Researcher: How does a nanobody grip a helical surface where charged side chains sit among small nonpolar patches? The target is a DUF1330 domain-containing protein from Alphaproteobacteria.

Target sequence: MTAFYIARVDITDRETYAEYARIAPGTVIAHGGKYRVRDGRTKTLEGKENNARNVVIEFPSFAQAEAWYNSPEYQAIIPTRQEASESDHFIVEGYW

Starting nanobody: EVQLVESGGGLVQAGGSLRLSCVASGISIEGKSFAWYRQPPGNERDWVATILPTVIHYADSVKGRFTVSRDNAKNTLYLQMNSLEPEDTATYYCWDLDNKIWGQGTLVTVSS

This is the structural model for those sequences.
């Protein structure tokens, strides 16, 4: 079953975040991930205004999404993302 | 062809210091991204530190004791390890984040 990594990222240091963002796509591709949303246009319909950078990555399975997140190459850049942003991150199983 | 070769490991007394080197060939290290990992005997590989073009991050367990640096002229990354503890015993690896290349590792043994 496909799975999705979903993140809503409030960037607090754009230059540092850019260093993370340059490396991250290669780690995603290496684990079969595909970006479906990468900071695309957002319109708030209800609730509080959301100016976050939205990221949605599709993986072939929940296990591959977990393997990517826990991979040495991704783990090495997580601290840079965390220093440069405030965000929520989770993996959710897709509906077929 | 990108190659990373670690050196500087050895036996050291608790409280002591070591400086590890990671010599790169086939690429310039300037402006590139690298990480140090360690694998304690019989355990999984643990992240130690990451060096990006403008930032450096350390694992909590080594913060304040370990320092990462680069010498572009020698195409070498360094891991300066101070106030070593027995739990720092491990094989230390450098990792090229851009080319996805591991070094061979260098063993550090910290005795009490």
């Amino acid at each position: 079953m496909t799975a999705f990594y979903i993140a809503r990222v409030d960037i607090t240091d754009r230059e540092t975040y850019a260093e993370y963002a340059r490396i991250a796509p290669g780690t995603v591709i290496a684990h079969g991930g595909k970006y479906r949303v990468r900071d695309g246009r957002t319109k708030t319909l209800e609730g509080k205004e959301n100016n976050a950078r939205n990221v949605v990555i599709e993986f072939p399975s929940f296990a591959q999404a977990e393997a990517w997140y826990n991979s040495p190459e991704y783990q090495a850049i997580i601290p840079t993302r965390q220093e440069a942003s405030e965000s929520d991150h989770f993996i959710v199983e897709g509906y077929w | 062809e990108v190659q990373l070769v670690e050196s500087g490991g050895g036996l050291v007394q608790a409280g002591g210091s070591l400086r590890l080197s990671c010599v790169a060939s086939g690429i310039s290290i300037e402006g590139k991204s690298f990480a140090w990992y360690r694998q304690p005997p019989g355990n999984e590989r643990d992240w130690v530190a990451t060096i990006l073009p403008t930032v450096i991050h350390y694992a909590d367990s080594v913060k304040g004791r370990f320092t990462v640096s680069r010498d572009n002229a020698k195409n070498t990354l360094y891991l300066q390890m101070n106030s070593l503890e027995p739990e720092d015993t491990a094989t230390y690896y450098c990792w090229d984040l851009d080319n996805k290349i591991w070094g061979q590792g260098t063993l550090v043994t910290v005795s009490s």

Modeller: It has to cover the nonpolar patches while giving nearby polar groups suitable partners. Every structure and binding effect here comes from computation, not measurement. Numbering runs sequentially along each chain, with no antibody scheme.

At the start, the binder's CDR2 lies against the target's Thr16, Glu19 and the stretch from Ala76 to Glu83. CDR3 reaches the target's Arg22, Gly26 and Glu73, while framework aromatics cover its Pro72, Ala76 and Pro79. Every swap is in the binder, and each design is compared with the reference, the best so far.

Researcher: Judge serine in place of Val55, in CDR2: does binding drop?

Modeller: Yes, it is predicted to drop. Valine rests against the target's Thr16, whereas serine only grazes Thr16 and Thr80. The branched nonpolar side chain probably covers this spot better than a small hydroxyl group.

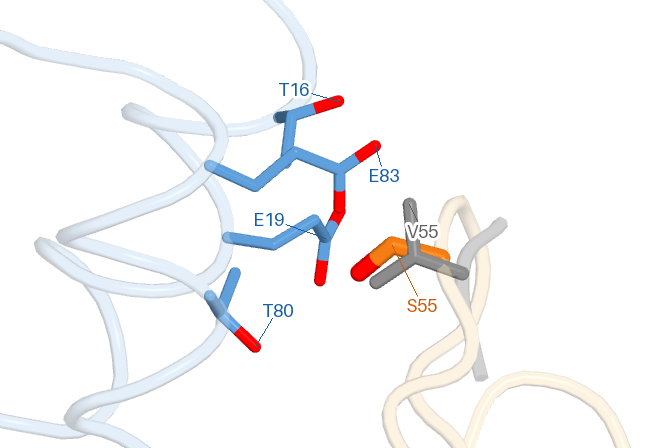
Serine in place of Val55, with the old side chain gray, the new one orange and the target's Thr16, Glu19, Thr80 and Glu83 blue. These views use one predicted model apiece and draw its polar contacts as dashes; only those that persist from model to model count as bonds in the text.

Researcher: Summarise the effect of serine in place of Thr54, next door.

Modeller: Essentially unaltered predicted binding. Serine loses some packing against the target's Glu19 but still hydrogen-bonds to it through side chain and backbone, so threonine's methyl seems dispensable. The starting design remains the reference.

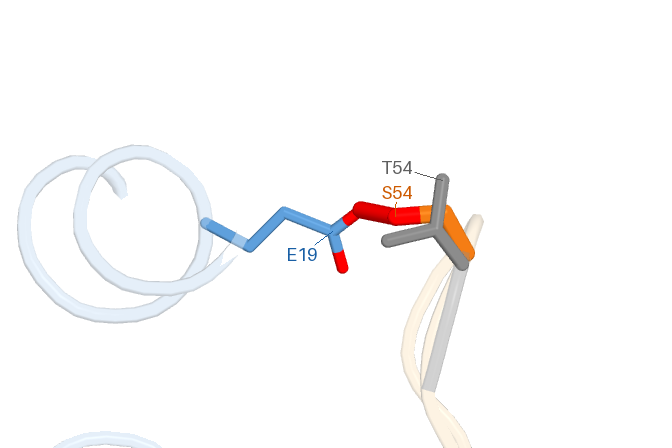
Serine in place of Thr54, beside the target's Glu19.

Researcher: Would one anticipate weaker binding with methionine in place of Leu52, also in CDR2?

Modeller: No, one would anticipate better binding. Leucine touches the target's Glu19 and Thr80; methionine keeps these and reaches Ile77, plausibly because it is longer and more flexible. Nearby, the binder's Thr54 gains contact with the target's Glu15 and Thr16, and Val55 with Thr80. This becomes the reference.

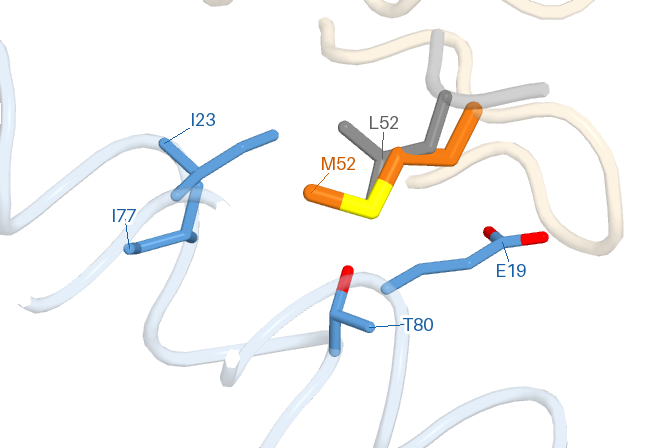
Methionine in place of Leu52, among the target's Glu19, Ile23, Ile77 and Thr80.

Researcher: Take alanine in place of Gly31 in CDR1, with valine in place of Thr50 and serine in place of His57 in CDR2. Does binding drop?

Modeller: Yes, modelled binding drops. Valine cannot make threonine's hydrogen bond to the backbone of the target's Ala76. Serine keeps histidine's contact with the target's Pro79 but loses Thr80 and the hydrogen bond to Glu83. Position 31 loses a faint touch on the target's Arg22. The lost hydrogen bonds are likely causes, though no swap is isolated.

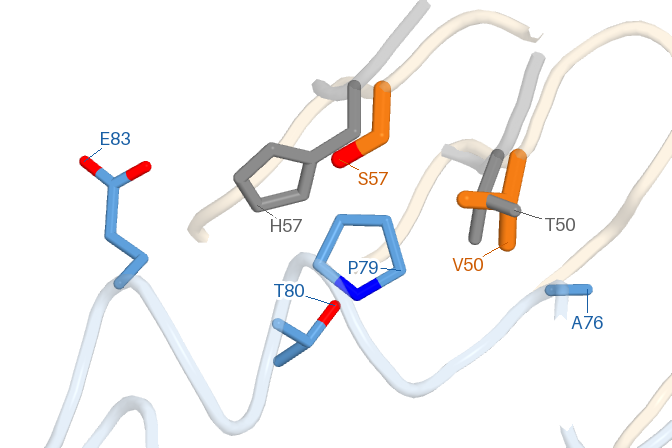
Serine in place of His57 and valine in place of Thr50, near the target's Ala76, Pro79, Thr80 and Glu83.

Researcher: What follows from serine in place of Thr54, now that Met52 is present?

Modeller: Little change in computed binding. Contacts with the target's Glu15 and Thr16 go, but hydrogen bonding to Glu19 persists, which suggests it is this position's main job. The reference stays.

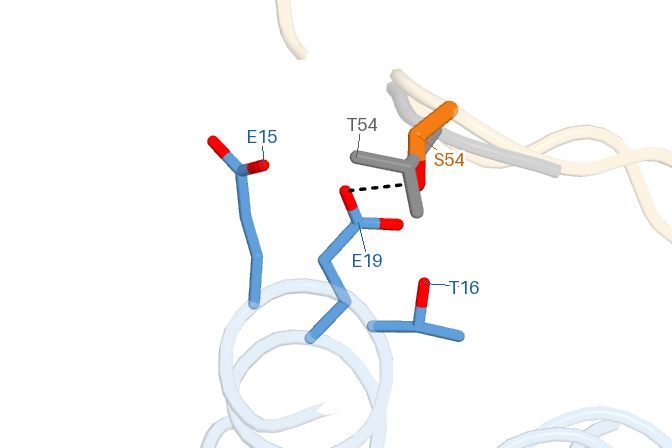
Serine in place of Thr54, near the target's Glu15, Thr16 and Glu19.

Researcher: Would one expect weaker binding with isoleucine in place of Pro53, tyrosine in place of His57 and, in CDR3, leucine in place of Asp98?

Modeller: Yes, far weaker binding is expected, with no reliable arrangement of the complex. In the reference, proline lies against the target's Glu19, histidine bonds to Glu83 and aspartate forms a salt bridge with Arg22. Altered loop shape, crowding or the lost charge could each contribute.

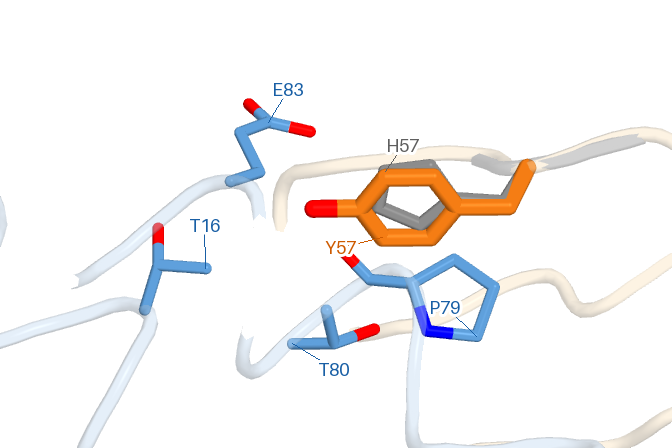
Tyrosine in place of His57, laid onto the earlier design's pose, near the target's Thr16, Pro79, Thr80 and Glu83.

Researcher: Judge alanine in place of Ser33, in CDR1: does binding fall?

Modeller: No, it holds steady in the prediction. Serine brushes the target's Arg22 and Ile23, alanine only Ile23, and the binder's Met52 trades Ile77 for Ile23. The hydroxyl appears to add little, and the reference is unchanged.

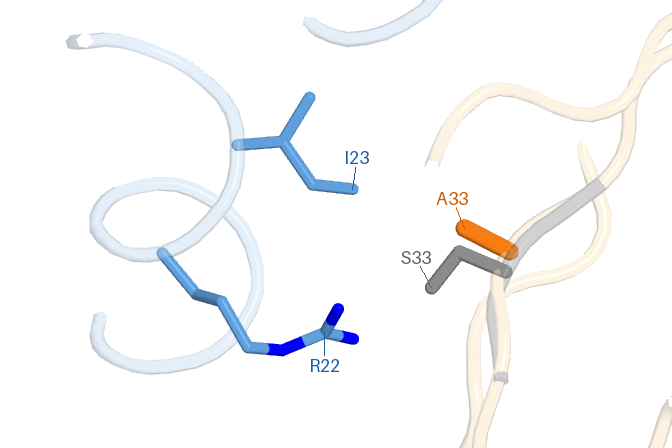
Alanine in place of Ser33, near the target's Arg22 and Ile23.

Researcher: Summarise leucine in place of Ala35 in CDR1, methionine in place of Val55 and histidine in place of Leu97 in CDR3.

Modeller: Greatly reduced predicted binding, without a dependable pose. Ala35 sits just by the target's Ala76, Val55 against Thr16 and Thr80, and Leu97 against Ile23 and Ile77. Added bulk, or a polar ring facing those isoleucines, might be responsible; the effects cannot be separated.

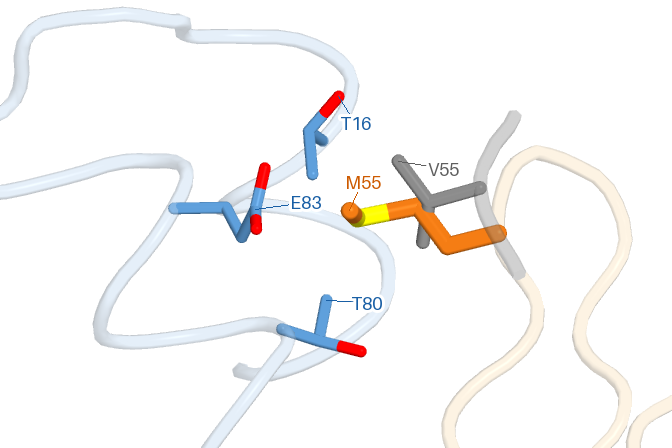
Methionine in place of Val55, near the target's Thr16, Thr80 and Glu83.

Researcher: Would one anticipate weaker binding with only tyrosine in place of Thr50?

Modeller: Yes, much weaker binding is anticipated, and the binder finds no convincing placement. Threonine bonds directly to the backbone of the target's Ala76, so space is probably tight. Tyrosine has a hydroxyl too, but at the far end of a large ring.

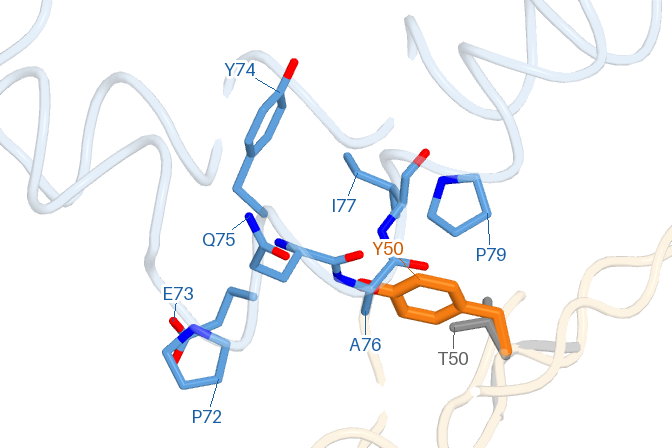
Tyrosine in place of Thr50, laid onto the earlier design's pose, by the target's helix from Pro72 through Ile77, and Pro79.

Researcher: Take tyrosine in place of Gly31, serine in place of Thr50 and glutamine in place of Asp98. Does binding drop?

Modeller: No, modelled binding stays about level. Tyr31 makes no lasting contact, serine keeps the bond to the target's Ala76 backbone, and glutamine rests against Arg22 without a salt bridge. A small hydroxyl seems sufficient at 50 and charge optional at 98, though the swaps could offset one another. The reference stands.

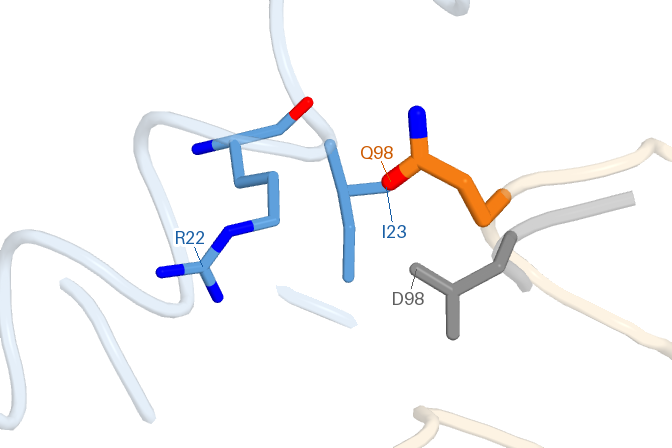
Glutamine in place of Asp98, near the target's Arg22 and Ile23.

Researcher: Summarise threonine in place of Ser28 in CDR1, serine in place of Thr54 and tyrosine in place of Asp98.

Modeller: Enhanced predicted binding, and all three swaps enter the reference. Position 28 stays off the interface, and Ser54 keeps its bonding to the target's Glu19 while losing Glu15 and Thr16. Tyrosine replaces the salt bridge with packing against Arg22. Aromatic rings often pair well with arginine, and Ser54 alone is neutral, so Tyr98 is a plausible but unproven cause.

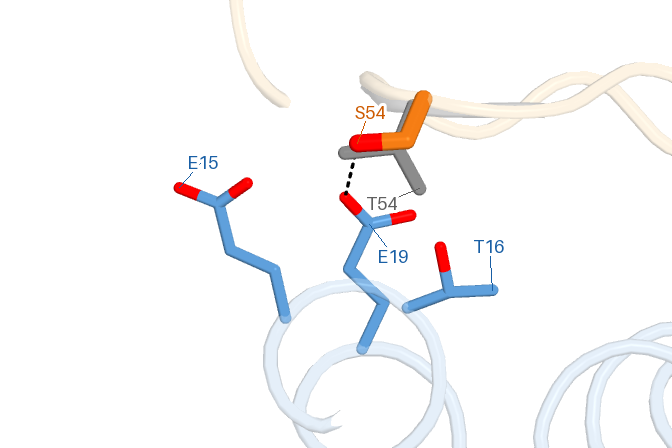
Serine in place of Thr54, with the target's Glu15, Thr16 and Glu19.

Researcher: Would one expect weaker binding with alanine in place of Ser33, phenylalanine in place of Met52 and, in CDR3, methionine in place of Lys100?

Modeller: Yes, far weaker binding is expected, with no trustworthy pose. Ala33 is tolerated alone in the earlier reference, which points toward the others. A rigid ring may not fit where Met52 meets the target's Glu19, Ile77 and Thr80, and replacing Lys100 removes the charge beside the target's Gly26.

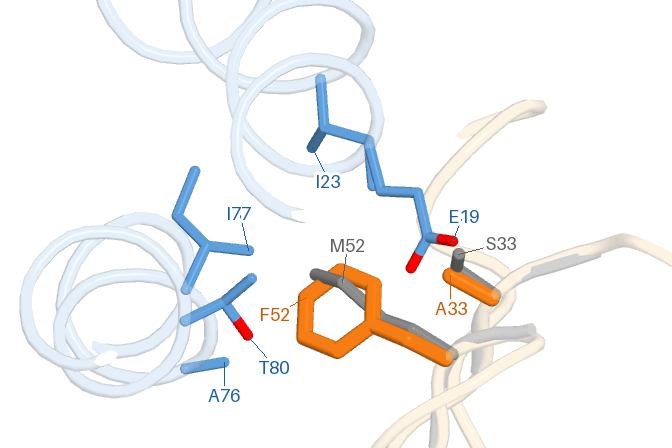
Phenylalanine in place of Met52 and alanine in place of Ser33, laid onto the earlier design's pose, near the target's Glu19, Ile23, Ala76, Ile77 and Thr80.

Researcher: Judge tyrosine in place of His57, methionine in place of Leu97 and phenylalanine in place of Tyr98: does binding drop?

Modeller: Yes, sharply in the prediction, and the pose becomes uncertain. The swaps alter the residues facing the target's Glu83, its Ile23 and Ile77, and its Arg22. Both designs carrying Tyr57 fare this way, hinting that it fits poorly, but each includes other changes.

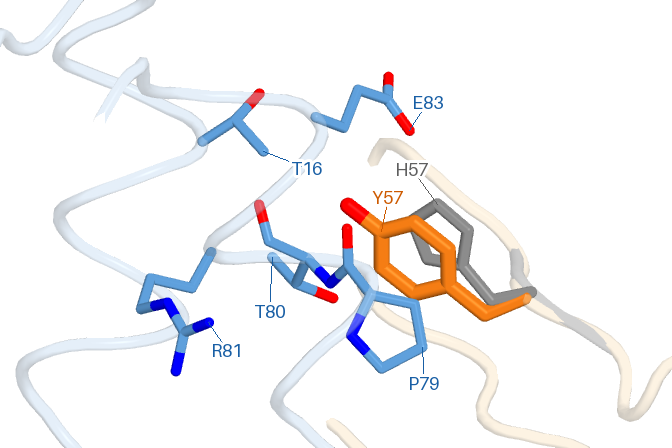
Tyrosine in place of His57, laid onto the earlier design's pose, near the target's Thr16, Pro79, Thr80, Arg81 and Glu83.

Researcher: Summarise tryptophan in place of Met52, lysine in place of Ser54 and asparagine in place of His57.

Modeller: Much reduced computed binding, with no settled docking. This changes CDR2's packing against the target's Ile77 and its bonding to Glu19 and Glu83 together. Lysine might seem a natural partner for Glu19, but its own effect cannot be read here.

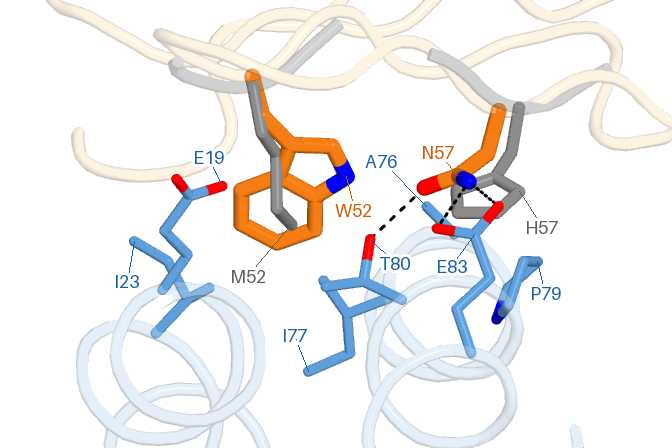
Tryptophan in place of Met52 and asparagine in place of His57, amid target residues including Glu19, Ile77, Thr80 and Glu83.

Researcher: Would one anticipate weaker binding with leucine back in place of Met52?

Modeller: Yes, weaker binding is anticipated. Leucine keeps the target's Glu19 and Thr80 but falls short of Ile77, and the binder's Val55 loses Thr16 and Thr80. This mirrors the earlier gain and supports the case for methionine's reach.

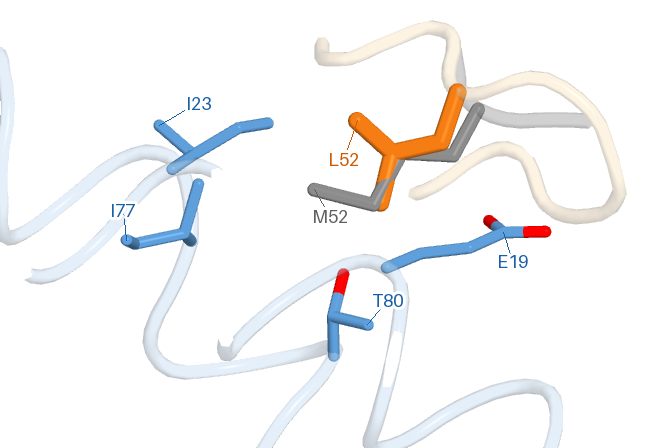
Leucine in place of Met52, among the target's Glu19, Ile23, Ile77 and Thr80.

Researcher: And with glycine in place of Met52, does binding drop?

Modeller: Yes, predicted binding drops steeply, leaving no credible pose. Glycine has no side chain to span the target's Glu19, Ile77 and Thr80, so it probably leaves a gap and may loosen the loop.

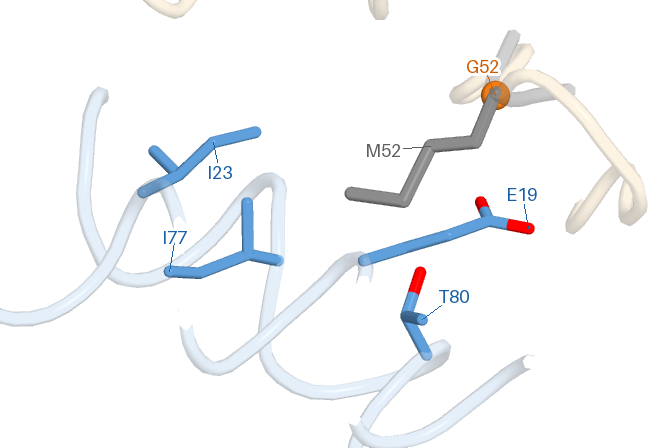
Glycine in place of Met52, near the target's Glu19, Ile23, Ile77 and Thr80.

Researcher: Summarise asparagine in place of Ser33.

Modeller: Reduced modelled binding. Serine only skims the target's Ile23, while asparagine presses against it. Closer contact need not help: a larger polar amide may be costly to bury against a nonpolar side chain, a cost alanine would avoid.

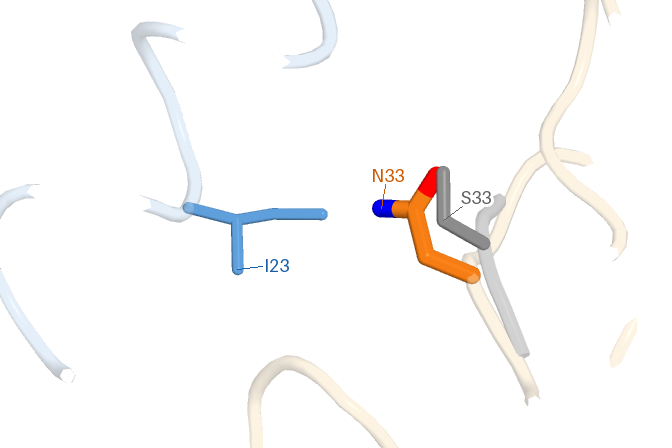
Asparagine in place of Ser33, beside the target's Ile23.

Researcher: Would one expect weaker binding with alanine in place of Trp95, in CDR3?

Modeller: No, better binding is expected, and this becomes the reference. Tryptophan's contact with the target's Glu73 disappears. The binder's Tyr37 gains contact with Ala76 and Trp47 with Gln75, while Tyr37 loses its bond to the Pro72 backbone and Leu97 loses Ile77. Removing bulk may let the framework sit better, but these mixed changes do not clearly explain the gain.

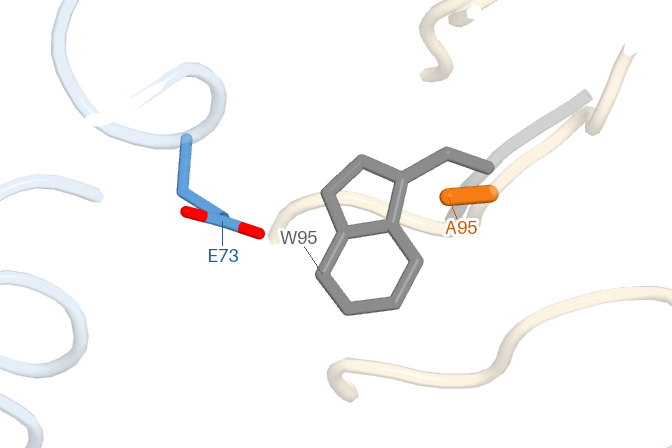
Alanine in place of Trp95, near the target's Glu73.

Researcher: Judge tyrosine in place of Lys100: does binding drop?

Modeller: Yes, computed binding drops. Lysine lies against the target's Gly26 and hydrogen-bonds to its backbone, whereas tyrosine contacts Glu73 instead. The ring apparently does not make up for that lost polar anchor.

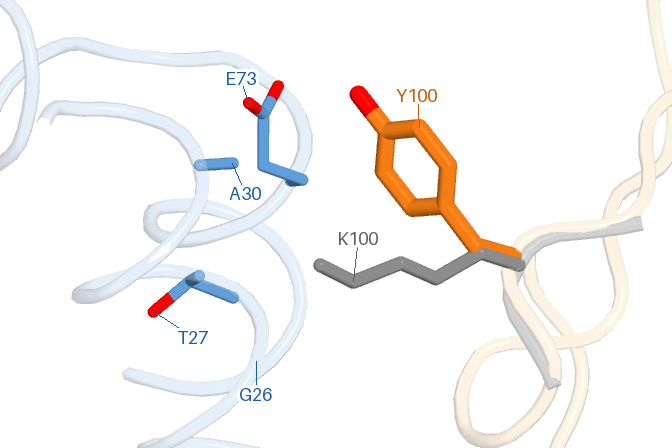
Tyrosine in place of Lys100, near the target's Gly26, Thr27, Ala30 and Glu73.

Researcher: Which design is best overall?

Modeller: The one carrying Thr28, Met52, Ser54, Ala95 and Tyr98. It is predicted to bind far better than the start, and its modelled interface is confident.

Final nanobody: EVQLVESGGGLVQAGGSLRLSCVASGITIEGKSFAWYRQPPGNERDWVATIMPSVIHYADSVKGRFTVSRDNAKNTLYLQMNSLEPEDTATYYCADLYNKIWGQGTLVTVSS

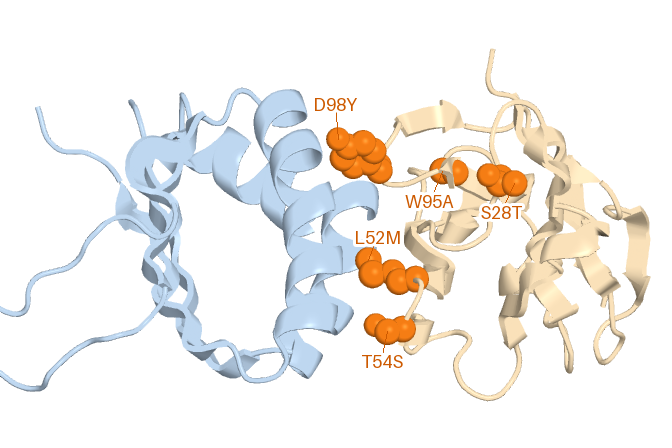
The whole final complex, with the target pale blue, the binder pale orange and side chains that differ from the start as orange spheres.

Researcher: What does this target want from a binder?

Modeller: The predictions favor a closely fitted CDR2. That means a long, flexible methionine at 52 reaching the target's Ile77, valine at 55 by Thr80, and small hydroxyl side chains at 50 and 54 for the Ala76 backbone and Glu19. His57, bonded to the target's Glu83, looks worth keeping, though it is never swapped alone.

In CDR3 they favor alanine over tryptophan at 95, lysine at 100 for the target's Gly26 backbone and, less certainly, tyrosine at 98 against Arg22. The binder's Leu97 covers the target's Ile23, while framework Tyr37, Trp47 and Trp102 cover the helical stretch from Pro72 to Pro79.

They argue against tyrosine at 50 or 100, leucine and especially glycine at 52, serine at 55 and asparagine at 33. Large rings at 52 and 57 are also suspect, though only from combined swaps.